# Tuning a minibinder against a Spiribacter HPt domain

Our target was an HPt domain-containing protein from Spiribacter.

Target sequence: MNADDFDKEAGLACVEGDEALYEAVLTVFHQQITEEFAELPAALRDGRDAPVARQVHTLKGSAGSVGAKRLEAAASAIDRRLKADQWPLEEALIDELDAALRSAAESLRPMI

Starting binder: SEDELDEDERAQLKWLGRNEEKLTKIMKRRSKGGLSAEKIQQIEQYFARMKQRFLESLEEEEEEEQ

Co-folded model of the target and the binder:
Amino acid sequence: MNADDFDKEAGLACVEGDEALYEAVLTVFHQQITEEFAELPAALRDGRDAPVARQVHTLKGSAGSVGAKRLEAAASAIDRRLKADQWPLEEALIDELDAALRSAAESLRPMI
Amino acid sequence: SEDELDEDERAQLKWLGRNEEKLTKIMKRRSKGGLSAEKIQQIEQYFARMKQRFLESLEEEEEEEQ
């Protein structure tokens, strides 16, 4: 697990140090980012709507709960823009979200 | 009251419920003989904390909009 993508200590704290539970949580998180959130960067480029904004907010919270710090920061930056009605989004924010999603998924693949 | 949660909050709570179900299924498959009451409580506590984090995050953002 790449330390640039994950703060394992913070993630384990969310499950009170239970490593088996944390591994299961990471398995669910991997499914989220490879299935539910995989096309979120493309959806953000296509336009703004309520389901997309909701997905960004959900990803921010989910990433925080597993210690996915890079991905949490990327989602948070976009979430703040959407909450402030700042549209269109900077391409760099969407590019960072896409990169963070890909990097997190690759970091988790050997551990799943 | 049913009017205290908006559409986004209700959607996020439903999403949390689906993920609690997924986590429980994974833990059941990985345990021999099923989940103990202690493990079920740990799963429930984890998702109770996630729910609280989601709700607190929404409240903080509303306060900053003022």

Every structure and binding outcome here was computed, with nothing measured at the bench.

## 1. p.Asn19Tyr + p.Gln42Arg

By the model's reckoning, p.Asn19Tyr + p.Gln42Arg bound more strongly than the starting design. On the binder's second helix, Gln42 had only grazed the target, whereas Arg42 lay against target Leu21 and formed salt bridges with Glu16 and Asp18. On the first helix, Tyr19 stayed against target Val28 and traded a hydrogen bond to Gln32 for packing. A positive charge plausibly suited that acidic loop, though either mutation could have helped. We carried both forward as the parent sequence.

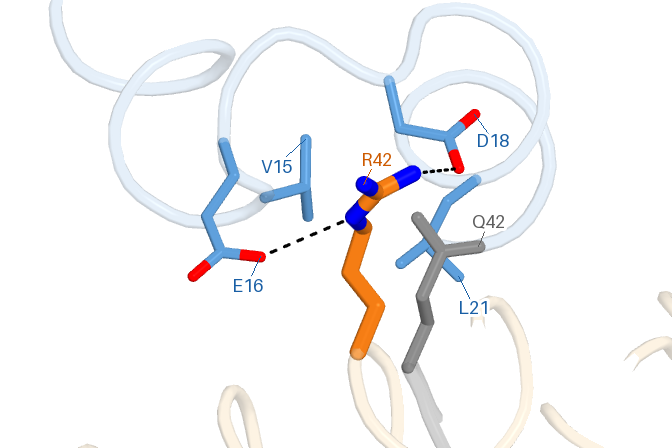
The p.Gln42Arg site, with the old side chain gray, the new one orange, and target Val15, Glu16, Asp18 and Leu21 blue. Here and below, any dashes link polar atoms that lie close in one sampled model; the description keeps to bonds found in a majority of the models.

## 2. p.Tyr46Gln + p.Arg53Ala

The affinity of p.Tyr46Gln + p.Arg53Ala was estimated to be far below that of the parent sequence. Binder Tyr46 had covered target Cys14, Val15, Val25 and Ser65, while binder Arg53 lay over target Gly61 and Gly64. Smaller side chains probably left these surfaces bare, but the variant could not be placed reliably.

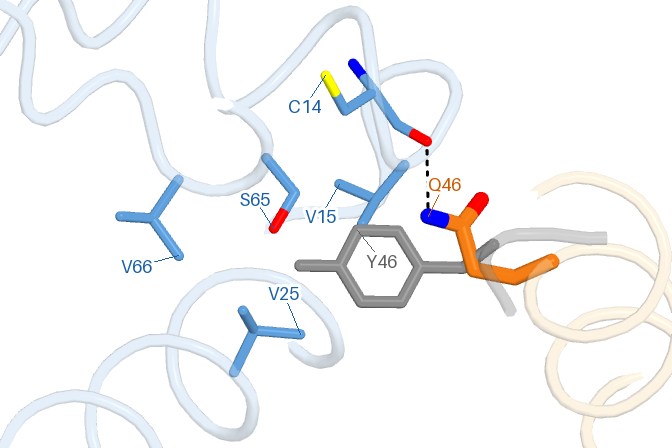
The p.Tyr46Gln site beside target Cys14, Val15, Val25 and Ser65.

## 3. p.Gln12Arg + p.Tyr19Ile

For p.Gln12Arg + p.Tyr19Ile, the computed verdict was strongly destabilizing for binding. Binder residue 12 shifted from target Arg54 to Thr58, perhaps because the arginines repelled each other. Binder Ile19 still touched target Val28 and Gln32, so we could not tell what losing the ring had cost.

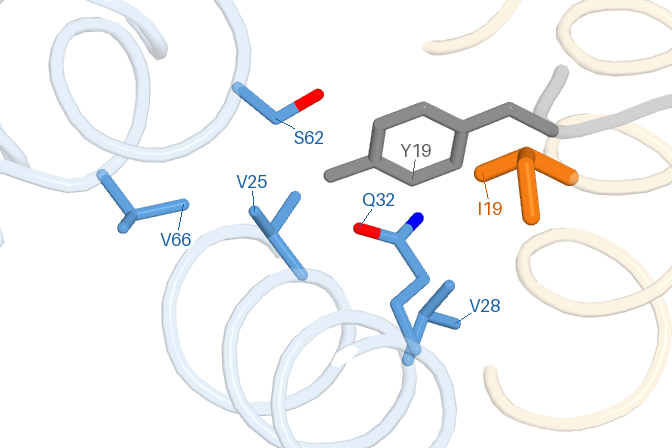
The p.Tyr19Ile site beside target Val25, Val28 and Gln32.

## 4. p.Leu23Phe

The model rated p.Leu23Phe a much weaker binder than the parent sequence. Leu23, on the binder's first helix, had nestled among target Leu21, Ala24 and Val25. Phenylalanine is also hydrophobic, so its rigid bulk was the likely problem, although no trustworthy arrangement emerged to show this.

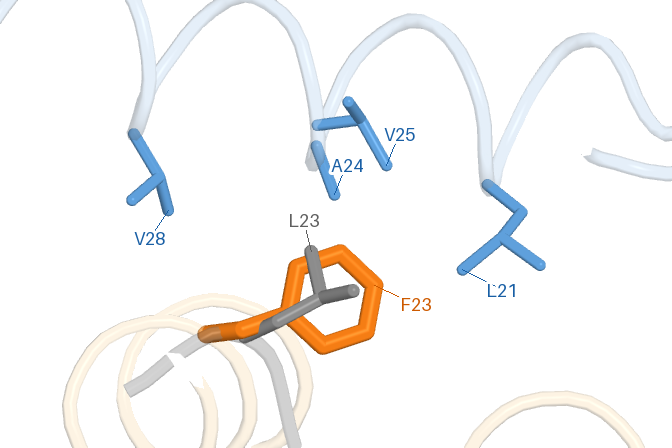
The p.Leu23Phe site with target Leu21, Ala24, Val25 and Val28.

## 5. p.Trp15Glu + p.Tyr46Leu

Estimated affinity for p.Trp15Glu + p.Tyr46Leu fell far below the parent's. Binder Trp15 had rested against target Gln32, Glu36, Phe37 and Thr58, hydrogen-bonding to Glu36. Glutamate instead put a negative charge beside that acid. Meanwhile, binder Leu46 hardly reached target Cys14. Either loss could have been costly.

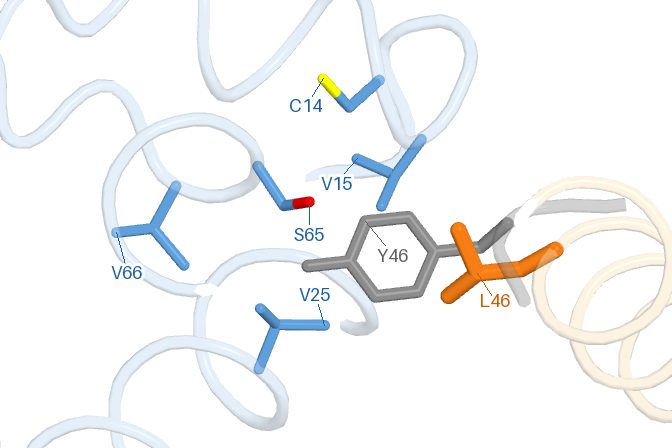
The p.Tyr46Leu site with target Cys14, Val15, Val25 and Ser65.

## 6. p.Arg30Ser

The prediction for p.Arg30Ser came back as destabilizing for binding. Binder Arg30 had hydrogen-bonded to target Thr27, and serine made no lasting contact. Serine can form such bonds too, so what it lacked was presumably reach.

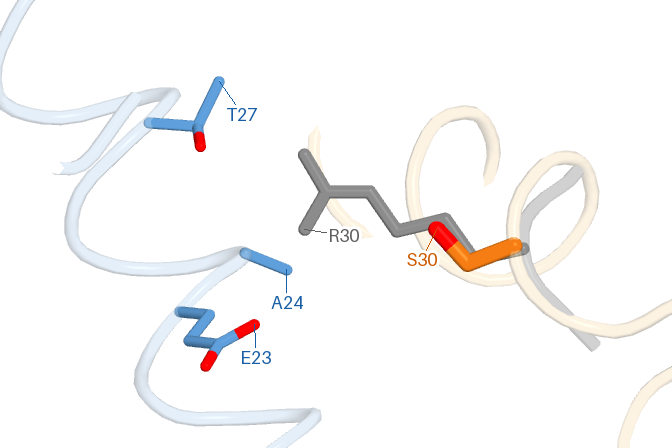
The p.Arg30Ser site near target Glu23, Ala24 and Thr27.

## 7. p.Arg30Leu + p.Phe54Ser

As modelled, p.Arg30Leu + p.Phe54Ser bound far more weakly than the parent sequence. A leucine side chain could not hydrogen-bond to target Thr27, and binder Ser54 lacked the ring that had covered target Thr58 and Gly61. With the variant's placement uncertain, both explanations remained inferences.

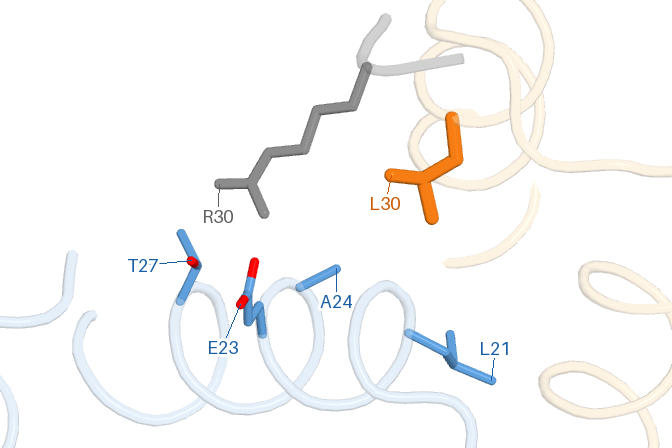
The p.Arg30Leu site, with the variant laid onto the earlier design's pose, near target Glu23, Ala24 and Thr27.

## 8. p.Trp15Thr + p.Glu61Gln

The affinity of p.Trp15Thr + p.Glu61Gln was predicted to be much lower than the parent's. Binder Thr15 only brushed target Thr58, giving up tryptophan's broad footprint. Binder residue 61 made only glancing contact before and after, so suspicion fell on position 15.

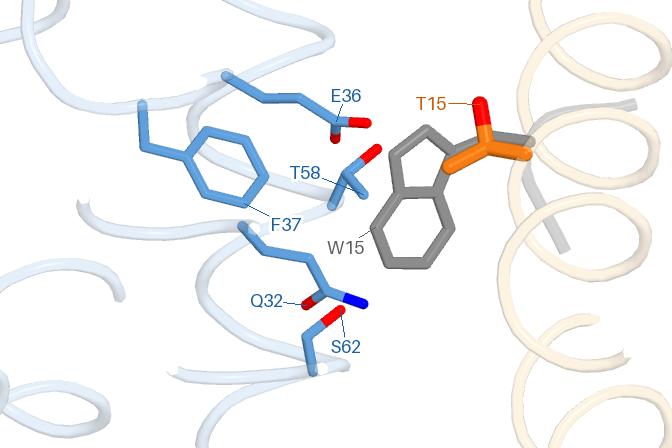
The p.Trp15Thr site beside target Gln32, Glu36, Phe37 and Thr58.

## 9. p.Leu23Met + p.Ile26Leu

For p.Leu23Met + p.Ile26Leu, the modelled effect was to destabilize binding. Locally, binder Met23 added target Val28 to its contacts, and binder Leu26 added target Thr27. On the other helix, however, Arg42 lost its salt bridge to target Glu16, and binder Ile43 left target Leu21. Repacking one helix may have unsettled its neighbour.

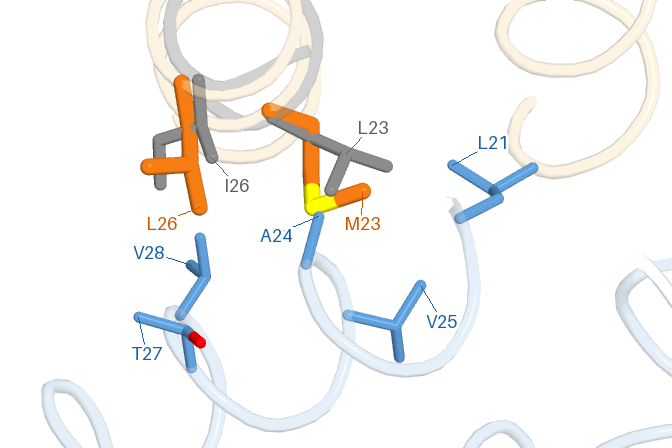
The p.Leu23Met + p.Ile26Leu sites with target Leu21, Ala24, Thr27 and Val28.

## 10. p.Trp15Tyr + p.Arg53Glu

By the model's reckoning, p.Trp15Tyr + p.Arg53Glu was a far weaker binder than the parent sequence. Binder Tyr15 hydrogen-bonded to target Gln32 and Glu36 but no longer packed against Phe37. Binder Glu53 lost arginine's hold on target Gly61 and Gly64. We could not separate the smaller ring from the reversed charge.

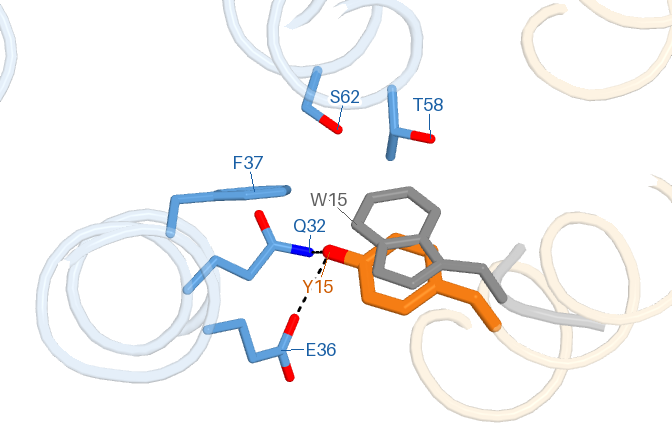
The p.Trp15Tyr site with target Gln32, Glu36, Phe37 and Thr58.

## 11. p.Leu23Gly + p.Arg49Glu

Estimated affinity dropped steeply with p.Leu23Gly + p.Arg49Glu. Glycine removed the side chain facing target Leu21, Ala24 and Val25, and may have loosened the helix. Binder Arg49 had bonded to target Glu16 and the Cys14 backbone, partners ill suited to glutamate. There was no dependable complex in which to check either idea.

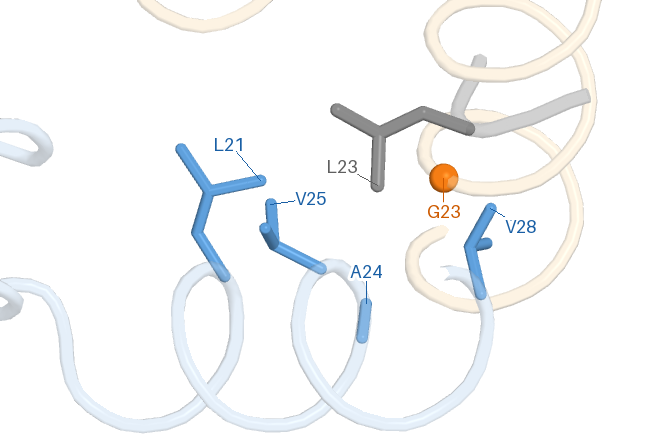
The p.Leu23Gly site facing target Leu21, Ala24 and Val25.

## 12. p.Glu61Gln

For p.Glu61Gln, the computed verdict was neutral for binding, and the parent sequence stayed. Late in the binder's second helix, glutamine settled against target Lys83, which glutamate had only skimmed. The charge seemed dispensable, which pointed to p.Trp15Thr as the cause of the loss in variant 8.

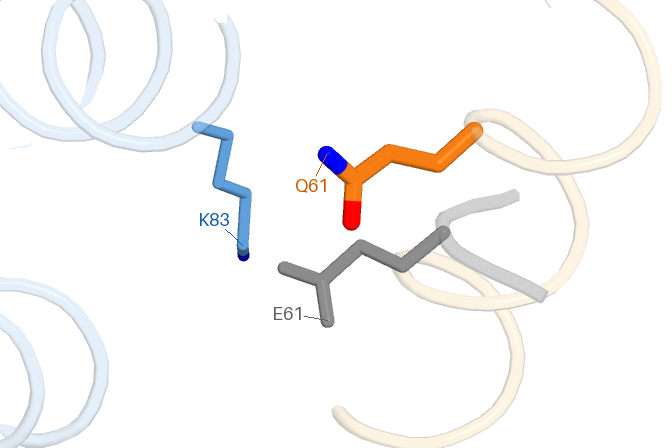
The p.Glu61Gln site near target Lys83, with the old binder laid onto the new pose.

## 13. p.Tyr46Phe

The model rated p.Tyr46Phe about as good a binder as the parent sequence, and it was not kept. Binder Phe46 lost the hydrogen bond to the backbone of target Ser65 but still covered Cys14, Val15, Val25 and Ser65. The ring apparently mattered more than the hydroxyl, consistent with the earlier glutamine and leucine variants.

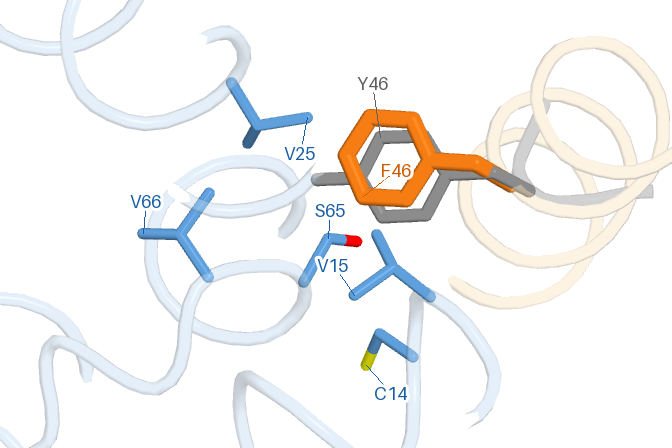
The p.Tyr46Phe site beside target Cys14, Val15, Val25 and Ser65.

## 14. p.Ile43Phe + p.Met50Tyr

The affinity of p.Ile43Phe + p.Met50Tyr was estimated to be far lower than the parent's. Binder Tyr50 kept methionine's contact with target Ser65, reached Gly61 and hydrogen-bonded to Ser62. But binder Phe43 scarcely met target Leu21, binder Leu23 lost that same partner, and binder Trp15 left target Phe37. The added bulk may have pried these contacts apart.

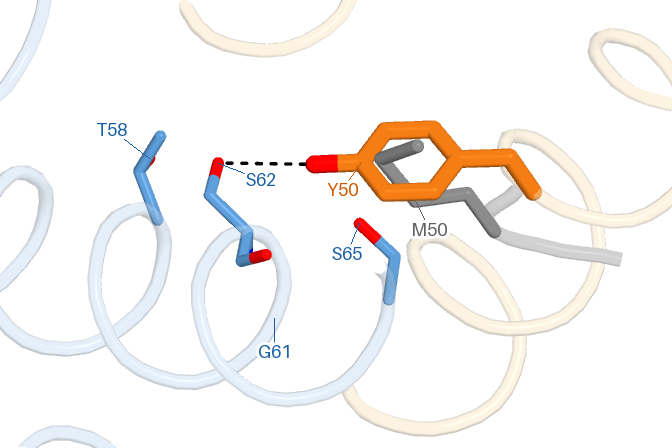
The p.Met50Tyr site with target Thr58, Gly61, Ser62 and Ser65.

## 15. p.Gln12Asp

The prediction for p.Gln12Asp came back as stabilizing for binding. On the binder's first helix, Gln12 had simply leaned on target Arg54. Aspartate formed a salt bridge with it and hydrogen-bonded to target His57, while binder Glu60 gained a salt bridge to target Lys60. Complementary charge was the likely reason, which also fitted the poor showing of the Arg12 variant. This mutation joined the parent sequence.

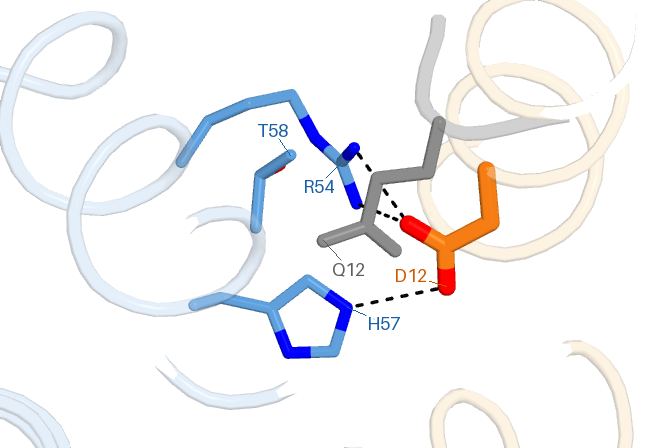
The p.Gln12Asp site beside target Arg54, His57 and Thr58.

## 16. p.Trp15Arg + p.Lys39Arg

As modelled, p.Trp15Arg + p.Lys39Arg bound much more weakly than the updated parent sequence. Binder Arg39 preserved the salt bridge to target Asp18, but binder Arg15 offered just a hydrogen bond to target Thr58. The missing tryptophan packing was again the likelier cause.

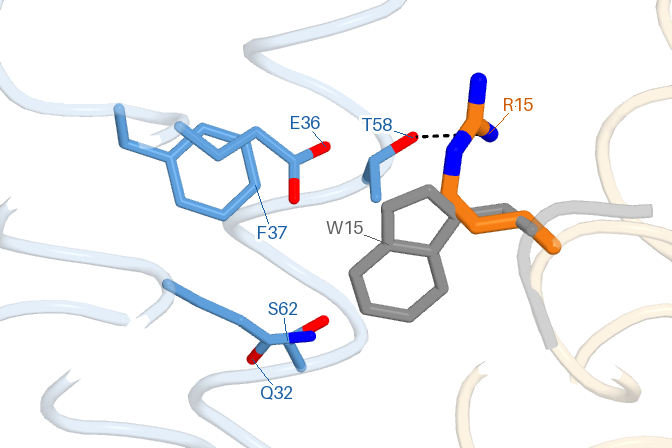
The p.Trp15Arg site near target Gln32, Glu36, Phe37 and Thr58.

## What this target wanted

Our best design carried p.Gln12Asp + p.Asn19Tyr + p.Gln42Arg. Its interface was modelled with confidence, and it was predicted to bind far better than the start.

Final sequence: SEDELDEDERADLKWLGRYEEKLTKIMKRRSKGGLSAEKIQRIEQYFARMKQRFLESLEEEEEEEQ

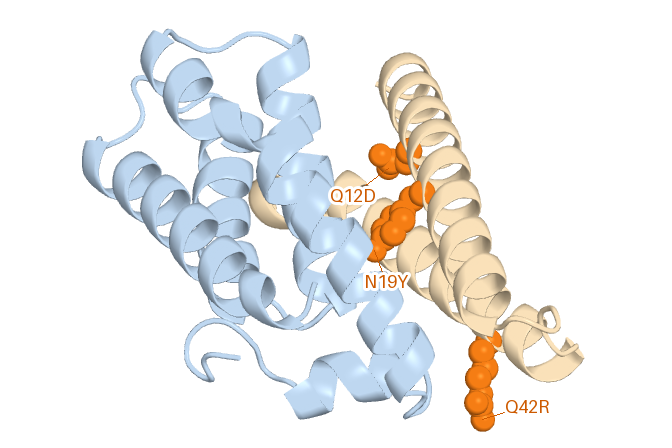
The final complex, with the target pale blue, the binder pale orange and the side chains changed from the start as orange spheres.

So what did the predictions favor? They favored a closely fitted hydrophobic face on the binder: tryptophan at 15, leucine at 23 and an aromatic ring at 46. Binder Tyr19 and Phe54 may also have contributed, but neither was tested alone.

Around that face, they favored complementary polar groups: aspartate at 12 for target Arg54 and His57, a long hydrogen-bond donor at 30 for target Thr27, and probably arginines at 42 and 49 for the target's Glu16 and Asp18 loop.

The predictions argued against replacing binder Trp15, resizing Leu23, adding bulk at 43 and 50 together, or putting like charges opposite target Glu16, Glu36 or Arg54, though much of that evidence came from paired mutations. New local contacts did not pay off in the variants that disturbed the established fit on target Leu21.